Interviewer: A leucine stands out on a target loop otherwise made of small and polar residues. The target is a DUF3010 family protein from Alphaproteobacteria, possibly a single domain of it: MIICGVDIKGKEANLAIVSSDSEGNIEHINCATKKLSLHDHEDAASLDALMKAIKAFANENKIDGFAIKSRKATGQLAAGGITFKIEALFQLSGTEVTFVSPPTLAAFTKKSNVATPPQSVKQYQADAYRAAAWKLAKV

The starting design is a 72-residue minibinder: STPAERIADDTAWMVDFVDDPLEDPEATNRRLRRLVRYALRLRGRASGENRRDVRRALRRVRRRLAENRAAQ

Structure prediction before any mutation:
């Protein structure tokens, strides 16, 4: 099973691909594509281009699912509106999406060595890696 | 959920929020100043591991605010 973790910040989606075998061992797949960006959220061609890039990325890397770190839509700690446009494009891309909250990832990080990103994971990919690892380790 | 669990959850949400930039640098700074106040309220409610986590988050927010002001 191959899961891509997604951490959406600003106008970018940070990505990390993690695979598991039938024995539950997990491995980071170090892909050259580490983020995708929305150029202009008020431009339909930019939205379409990102949708196509997500679909191409999922197909080329045989992604079985996206694990997206969730964000609040309302309230004092609400994420920026652009981030939800990016999220919607992942949800509409045709690949399964699962959400995981920051509290759930924080708890996972404290409990599991699996949550520790290897050196091949850039710092800005760390939460994307954790989201994918969480999905694969889910009990 | 327990009060301790709610503090841990609130802290995790706050830490995630610190790294989400806004287009306008001054708007980002206003948000970071609000987060300092939010973190101080959490610290007043927290004990044990939660208090250590909140203190770490507060240092991160203050560092980010200082970095943004230095870049102005």
């Amino acid at each position: 099973m191959i899961i891509c973790g997604v951490d959406i910040k600003g106008k970018e989606a940070n990505l990390a691909i993690v695979s598991s075998d039938s024995e539950g061992n997990i491995e980071h797949i170090n892909c050259a594509t580490k983020k995708l960006s929305l150029h202009d959220h008020e431009d339909a061609a930019s939205l379409d281009a990102l949708m196509k890039a997500i679909k191409a990325f999922a197909n080329e890397n045989k992604i079985d699912g996206f694990a997206i770190k969730s964000r609040k839509a309302t309230g004092q700690l609400a994420a920026g509106g652009i981030t939800f446009k990016i999220e919607a494009l992942f949800q509409l891309s045709g690949t399964e999406v699962t959400f995981v909250s920051p509290p759930t990832l924080a708890a996972f990080t404290k409990k599991s060595n699996v949550a520790t990103p290897p050196q091949s994971v850039k710092q800005y990919q760390a939460d994307a890696y954790r989201a994918a690892a969480w999905k694969l380790a889910k009990v | 959920s327990t009060p301790a669990e709610r503090i841990a959850d609130d802290t995790a949400w706050m830490v995630d929020f610190v790294d989400d930039p806004l287009e306008d640098p001054e708007a980002t700074n206003r948000r970071l100043r609000r987060l300092v106040r939010y973190a101080l309220r959490l610290r007043g409610r927290a004990s044990g591991e939660n208090r250590r986590d909140v203190r770490r988050a507060l240092r991160r927010v203050r560092r980010r605010l200082a970095e943004n002001r230095a870049a102005q």

How do they meet?

Designer: That leucine, Leu77, lies against Phe17 on the binder's first helix and Tyr38 on its second. The first helix also runs past the target's Pro102, Pro103, Lys9 and Lys69, while the third reaches the target's Lys110. All structures and outcomes here are computed, with each effect judged by comparing predicted interfaces, and nothing is measured.

Interviewer: What do Asp9Ile and Trp13Tyr do in the binder's first helix?

Designer: Predicted binding is about the same, so the start remains the working design. Ile9 rests on the target's Pro103, as the aspartate does. Tyr13 gives up the target's Ser70 and Arg71, but its smaller ring still covers Lys72, Pro102 and Pro103.

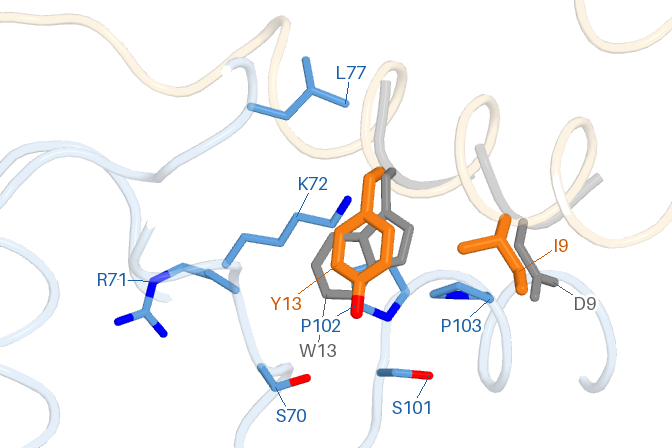
Trp13Tyr and Asp9Ile near the target's Lys72, Pro102 and Pro103, with old side chains gray, new ones orange and target residues blue. In every panel, a dashed line is a polar contact in that particular model; the text counts only contacts that most of the models share.

Interviewer: And Trp13Thr, with Tyr38Met in the second helix?

Designer: That variant underperforms badly in silico. Thr13 reaches only the target's Leu77, abandoning Ser70 through Lys72 and both prolines, and Met38 loses the target's Gln76. New contacts elsewhere don't compensate. Losing the ring at 13 is a plausible cause, though both replacements could contribute.

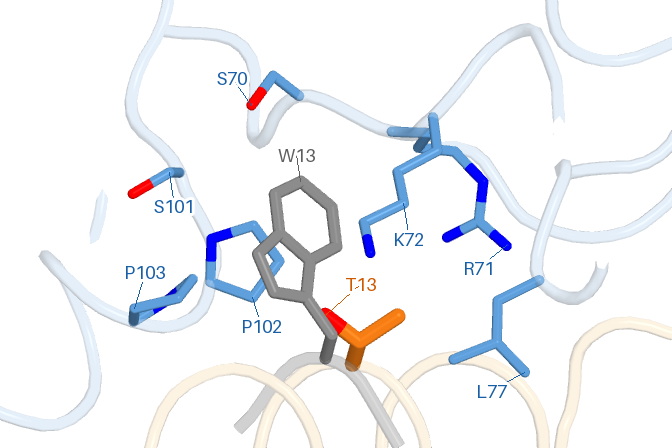
Trp13Thr beside the target's Ser70, Arg71, Lys72, Leu77, Pro102 and Pro103.

Interviewer: What about Leu35Tyr, also in the second helix?

Designer: It is predicted to be harmful. The leucine only grazes the target's Leu77, whereas the tyrosine settles against it, and the binder's Phe17 gains the target's Ala79. These added contacts don't explain the decline.

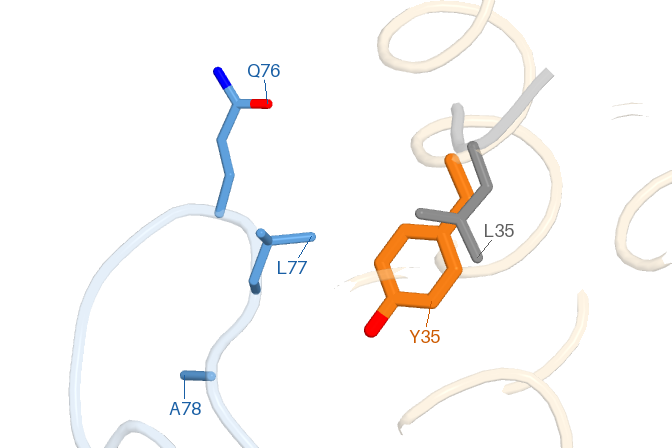
Leu35Tyr near the target's Gln76, Leu77 and Ala78.

Interviewer: Phe17Tyr, with Asp53Leu in the third helix?

Designer: The modelled interface deteriorates. Tyr17 makes hydrogen bonds to the target's backbone at Lys72 and Leu77, and trades Ala78 for Ala79. Leu53, being uncharged, cannot keep the aspartate's salt bridge to the target's Lys110. Either change could be responsible.

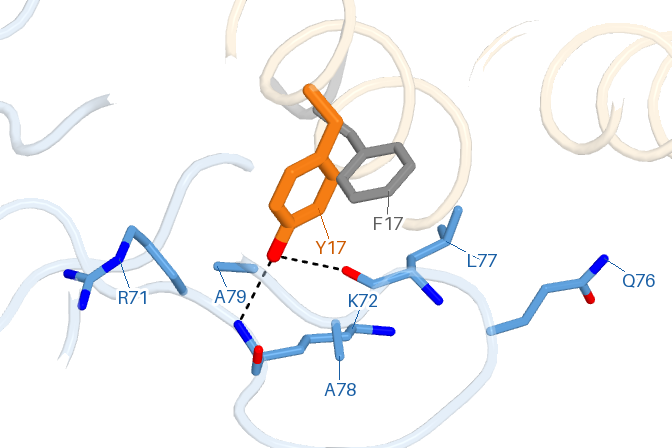
Phe17Tyr beside the target's Lys72, Leu77, Ala78 and Ala79.

Interviewer: How does Trp13Asn fare alongside Met14Val?

Designer: Predicted binding is much weaker. Asn13 merely brushes the target's Lys72, Leu77 and prolines, and Val14 loses the methionine's faint touch on Leu77. Since Met14 offers so little contact, I suspect the missing ring, whose flat face suits proline and the carbon stretch of lysine.

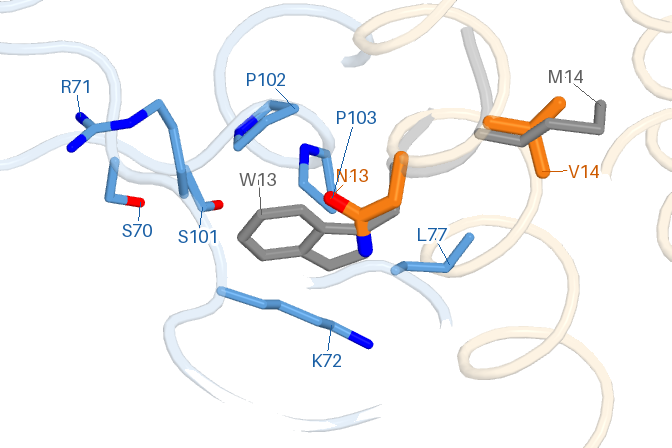
Trp13Asn and Met14Val near the target's Lys72, Leu77, Pro102 and Pro103.

Interviewer: Take Asp16Trp in the first helix and Asp20Ala in the following loop.

Designer: The pair is predicted to be very harmful, and the binder can't be placed reliably. In the working design, Asp16 forms salt bridges with the target's Lys9 and Lys69, while Asp20 leans on Lys9 and hydrogen-bonds to the target's Gly10 backbone. Both carboxylates disappear from this lysine patch together.

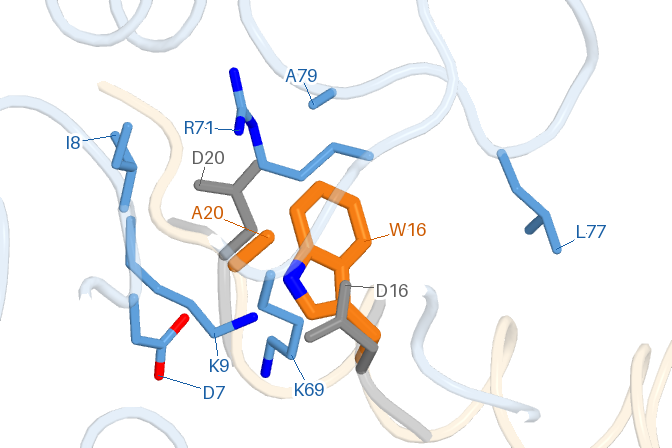
Asp16Trp and Asp20Ala, overlaid on the earlier design's pose, near the target's Asp7, Lys9 and Lys69.

Interviewer: What happens with Asp9Glu and Asp53Ser?

Designer: This variant underperforms in silico. Glu9 keeps the contact with the target's Pro103, but Ser53 lets go of the target's Lys110, and the binder's Glu49 loses its salt bridge there too. That suggests the charge pairing matters, although Asp53 isn't replaced in isolation.

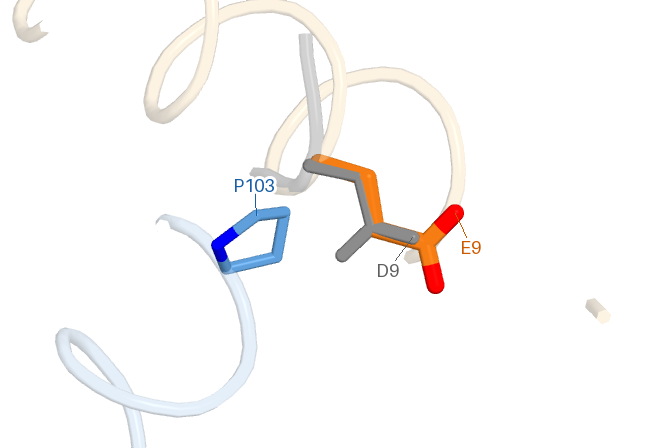
Asp9Glu next to the target's Pro103.

Interviewer: And Asp16Tyr by itself?

Designer: The modelled interface deteriorates severely, with no dependable placement of the binder. Here one replacement accounts for it. A bulky, neutral ring cannot form the aspartate's salt bridges with the target's Lys9 and Lys69, and it probably crowds the site too.

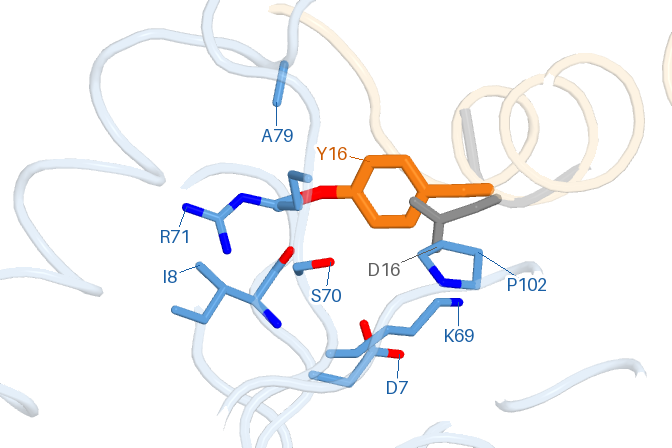
Asp16Tyr near the target's Asp7, Lys69, Arg71 and Pro102.

Interviewer: Suppose Trp13Tyr is combined with Leu35Tyr.

Designer: Together they are predicted to be harmless, with no clear gain, so the start stays. Tyr13 holds the target's Lys72 and prolines, swapping Ser70 and Arg71 for Leu77. Tyr35 meets Leu77 and bonds to the target's Gln76 backbone, while the binder's Phe17 and Tyr38 lose Leu77. Gains and losses may roughly cancel.

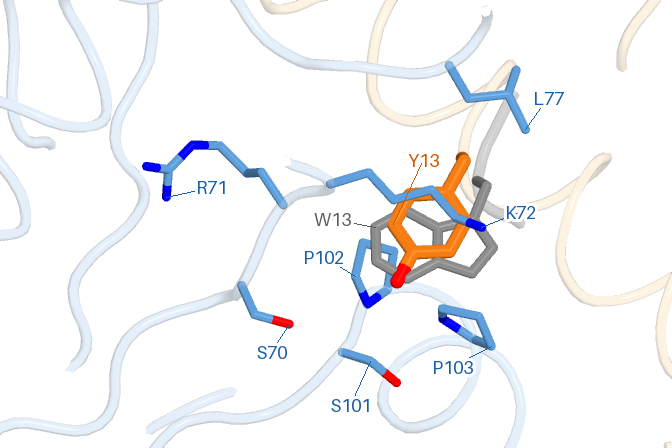
Trp13Tyr beside the target's Lys72, Leu77, Pro102 and Pro103.

Interviewer: And Trp13Tyr with Asp9Asn?

Designer: Predicted binding is stronger, and this becomes the working design. Asn9 stays on the target's Pro103, while Tyr13 loses Ser70 but spans Arg71, Lys72, Leu77 and both prolines. The binder's Asp10 gains Leu77, its Phe17 gains Ala79, and its Asp16 is no longer close to the target's like-charged Asp7. Tyr13 with Ile9 gives no gain, so asparagine appears to matter, at least alongside tyrosine.

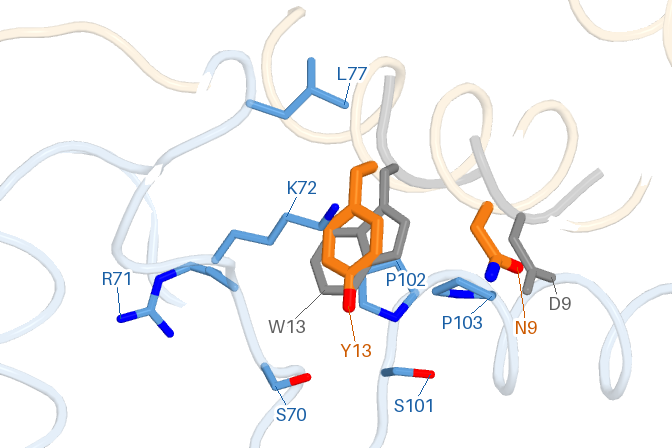
Trp13Tyr and Asp9Asn near the target's Arg71, Lys72, Leu77, Pro102 and Pro103.

Interviewer: From there, what do Ala12Met and Tyr13Leu do?

Designer: They underperform by a wide margin in silico. Met12 keeps the target's Pro103 but loses Pro102, and Leu13 loses Arg71 and both prolines. The binder's Asp16 also drops its backbone hydrogen bond with the target's Lys9, and Phe17 slips off Leu77 and Ala78. A small residue beside a ring seems to fit the prolines better, though the effects can't be separated.

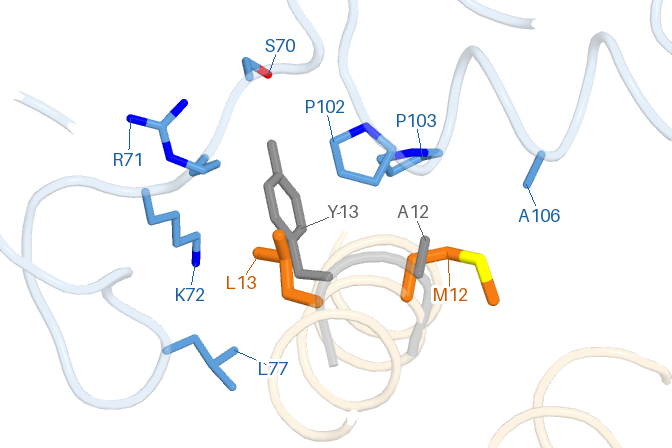
Tyr13Leu and Ala12Met near the target's Lys72, Leu77, Pro102 and Pro103.

Interviewer: How about Phe17Gln?

Designer: The modelled interface improves, and Gln17 joins the working design. The phenylalanine lies across the target's Leu77, Ala78 and Ala79. Glutamine keeps the Leu77 contact and hydrogen-bonds to the backbone of Leu77 and Ala78. A slimmer side chain may suit this loop, even though the binder's Asp16 is again near the target's Asp7.

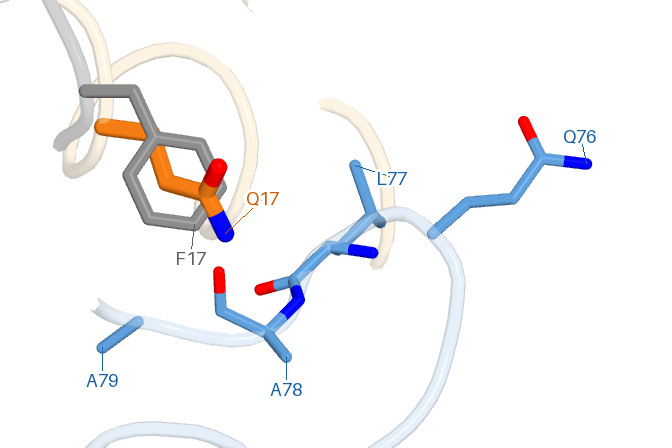
Phe17Gln beside the target's Gln76, Leu77, Ala78 and Ala79.

Interviewer: In the binder's loop, what follows from Asp20Ser and Pro21Gln?

Designer: Predicted binding is weaker. Asp20 lies along the target's Lys9 and bonds to the backbone of Gly10 and Gly80, whereas serine just skims Lys9. Gln21 loses the proline's contact with Gly10. The binder's Asp19 moves onto Lys9, apparently without making up the difference.

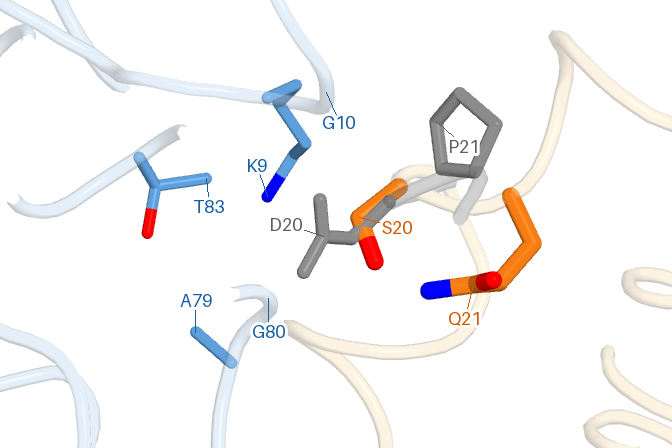
Asp20Ser and Pro21Gln near the target's Lys9, Gly10 and Gly80.

Interviewer: And Glu23Asp, further along that loop?

Designer: It makes no real difference in silico, so Glu23 stays. Both acids rest against the target's Ile82, suggesting that the extra carbon adds little.

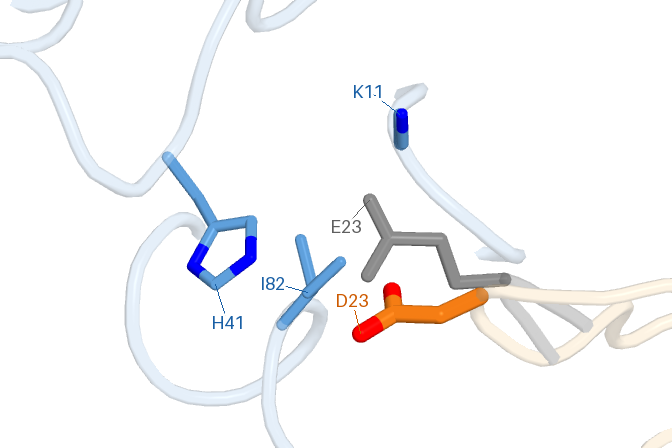
Glu23Asp near the target's Lys11, His41 and Ile82.

Interviewer: What about Asp19Glu with Pro21Ala?

Designer: That combination is predicted to be harmful. Either acid at 19 hardly reaches the target's Lys9. Ala21 loses the target's Gly10, and the binder's Tyr13 comes away from Arg71 and Leu77. Proline restricts backbone motion, so it may hold this loop in shape, but it isn't tested alone.

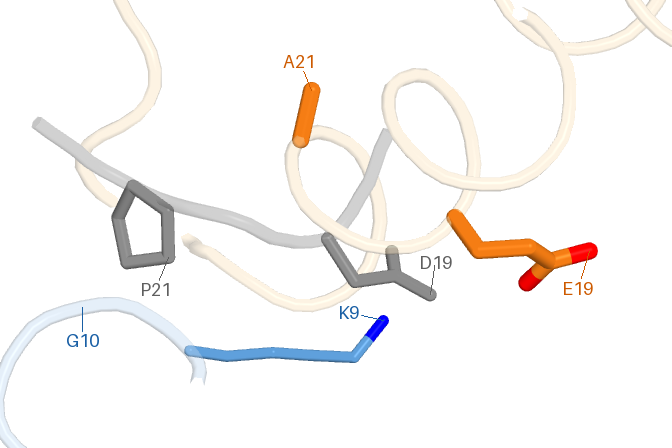
Asp19Glu and Pro21Ala near the target's Lys9 and Gly10.

Interviewer: Arg34Met, in the second helix?

Designer: The modelled interface is about as good as before, and the working design is unchanged. Arginine has no lasting contact with the target, while methionine lies against Gln76. Meanwhile, the binder's Tyr13 loses the target's Arg71.

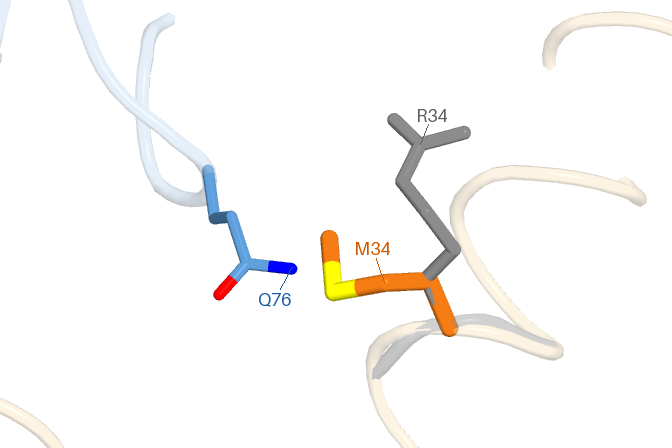
Arg34Met next to the target's Gln76.

Interviewer: What do Asp16Glu and Glu23Arg do together?

Designer: Predicted binding is far weaker. Glu16 retains the aspartate's salt bridges and adds contact with the target's Arg71. Arg23 leaves the target's Ile82 for a hydrogen bond to His41 and a salt bridge with Glu42, while the binder's Asp20 loses Lys9. The contacts don't account for so large a drop. Either the longer acid or the reversed charge could be at fault.

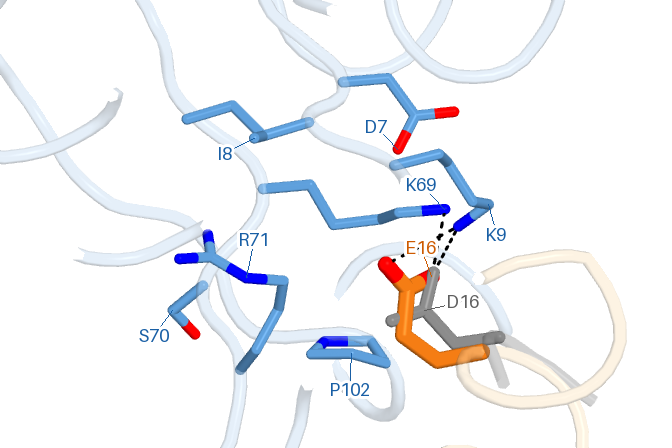
Asp16Glu near the target's Asp7, Lys9, Lys69, Arg71 and Pro102.

Interviewer: And Gln17Leu with Arg34Met?

Designer: This variant outperforms the working design in silico, and both replacements are kept. Leu17 gives up the glutamine's backbone hydrogen bonds and nestles against the target's Leu77 and Ala79, while Met34 meets Gln76. Since Arg34Met alone changes little, the leucine probably supplies the gain, matching a compact hydrocarbon to nonpolar neighbours.

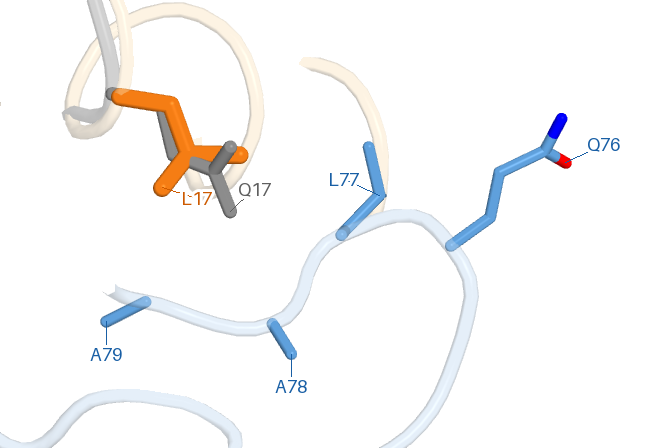
Gln17Leu beside the target's Gln76, Leu77, Ala78 and Ala79.

Interviewer: Which design is best overall?

Designer: That last one, carrying Asp9Asn, Trp13Tyr, Phe17Leu and Arg34Met relative to the start. Its predicted binding is far stronger, and its interface is modelled with confidence. Its sequence is: STPAERIANDTAYMVDLVDDPLEDPEATNRRLRMLVRYALRLRGRASGENRRDVRRALRRVRRRLAENRAAQ

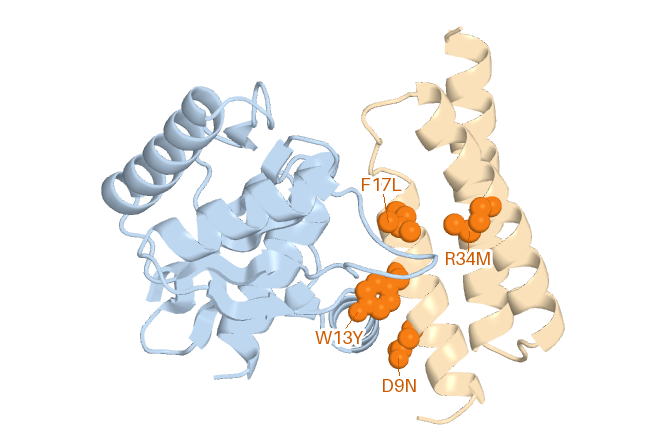
The whole final complex, with the target pale blue, the binder pale orange and side chains that differ from the start as orange spheres.

Interviewer: So what does this target want from a binder?

Designer: The predictions favor a first helix that carries most of the interface. Binder position 16 wants aspartate facing the target's Lys9 and Lys69. Position 13 wants an aromatic ring over the target's Lys72, Pro102 and Pro103, ideally tyrosine paired with Asn9, with a small Ala12 alongside. At 17, against the target's Leu77, glutamine beats phenylalanine, and leucine appears better still.

With less certainty, they favor keeping the binder's Asp20 and Pro21 by the target's Gly10, an acid at 23, Tyr38 by the target's Gln76, and Glu49 and Asp53 facing its Lys110. They argue against a ring at 16, a non-aromatic residue at 13, tyrosine at 35 on its own, and combining Glu16 with Arg23. Extra contacts alone don't guarantee stronger predicted binding.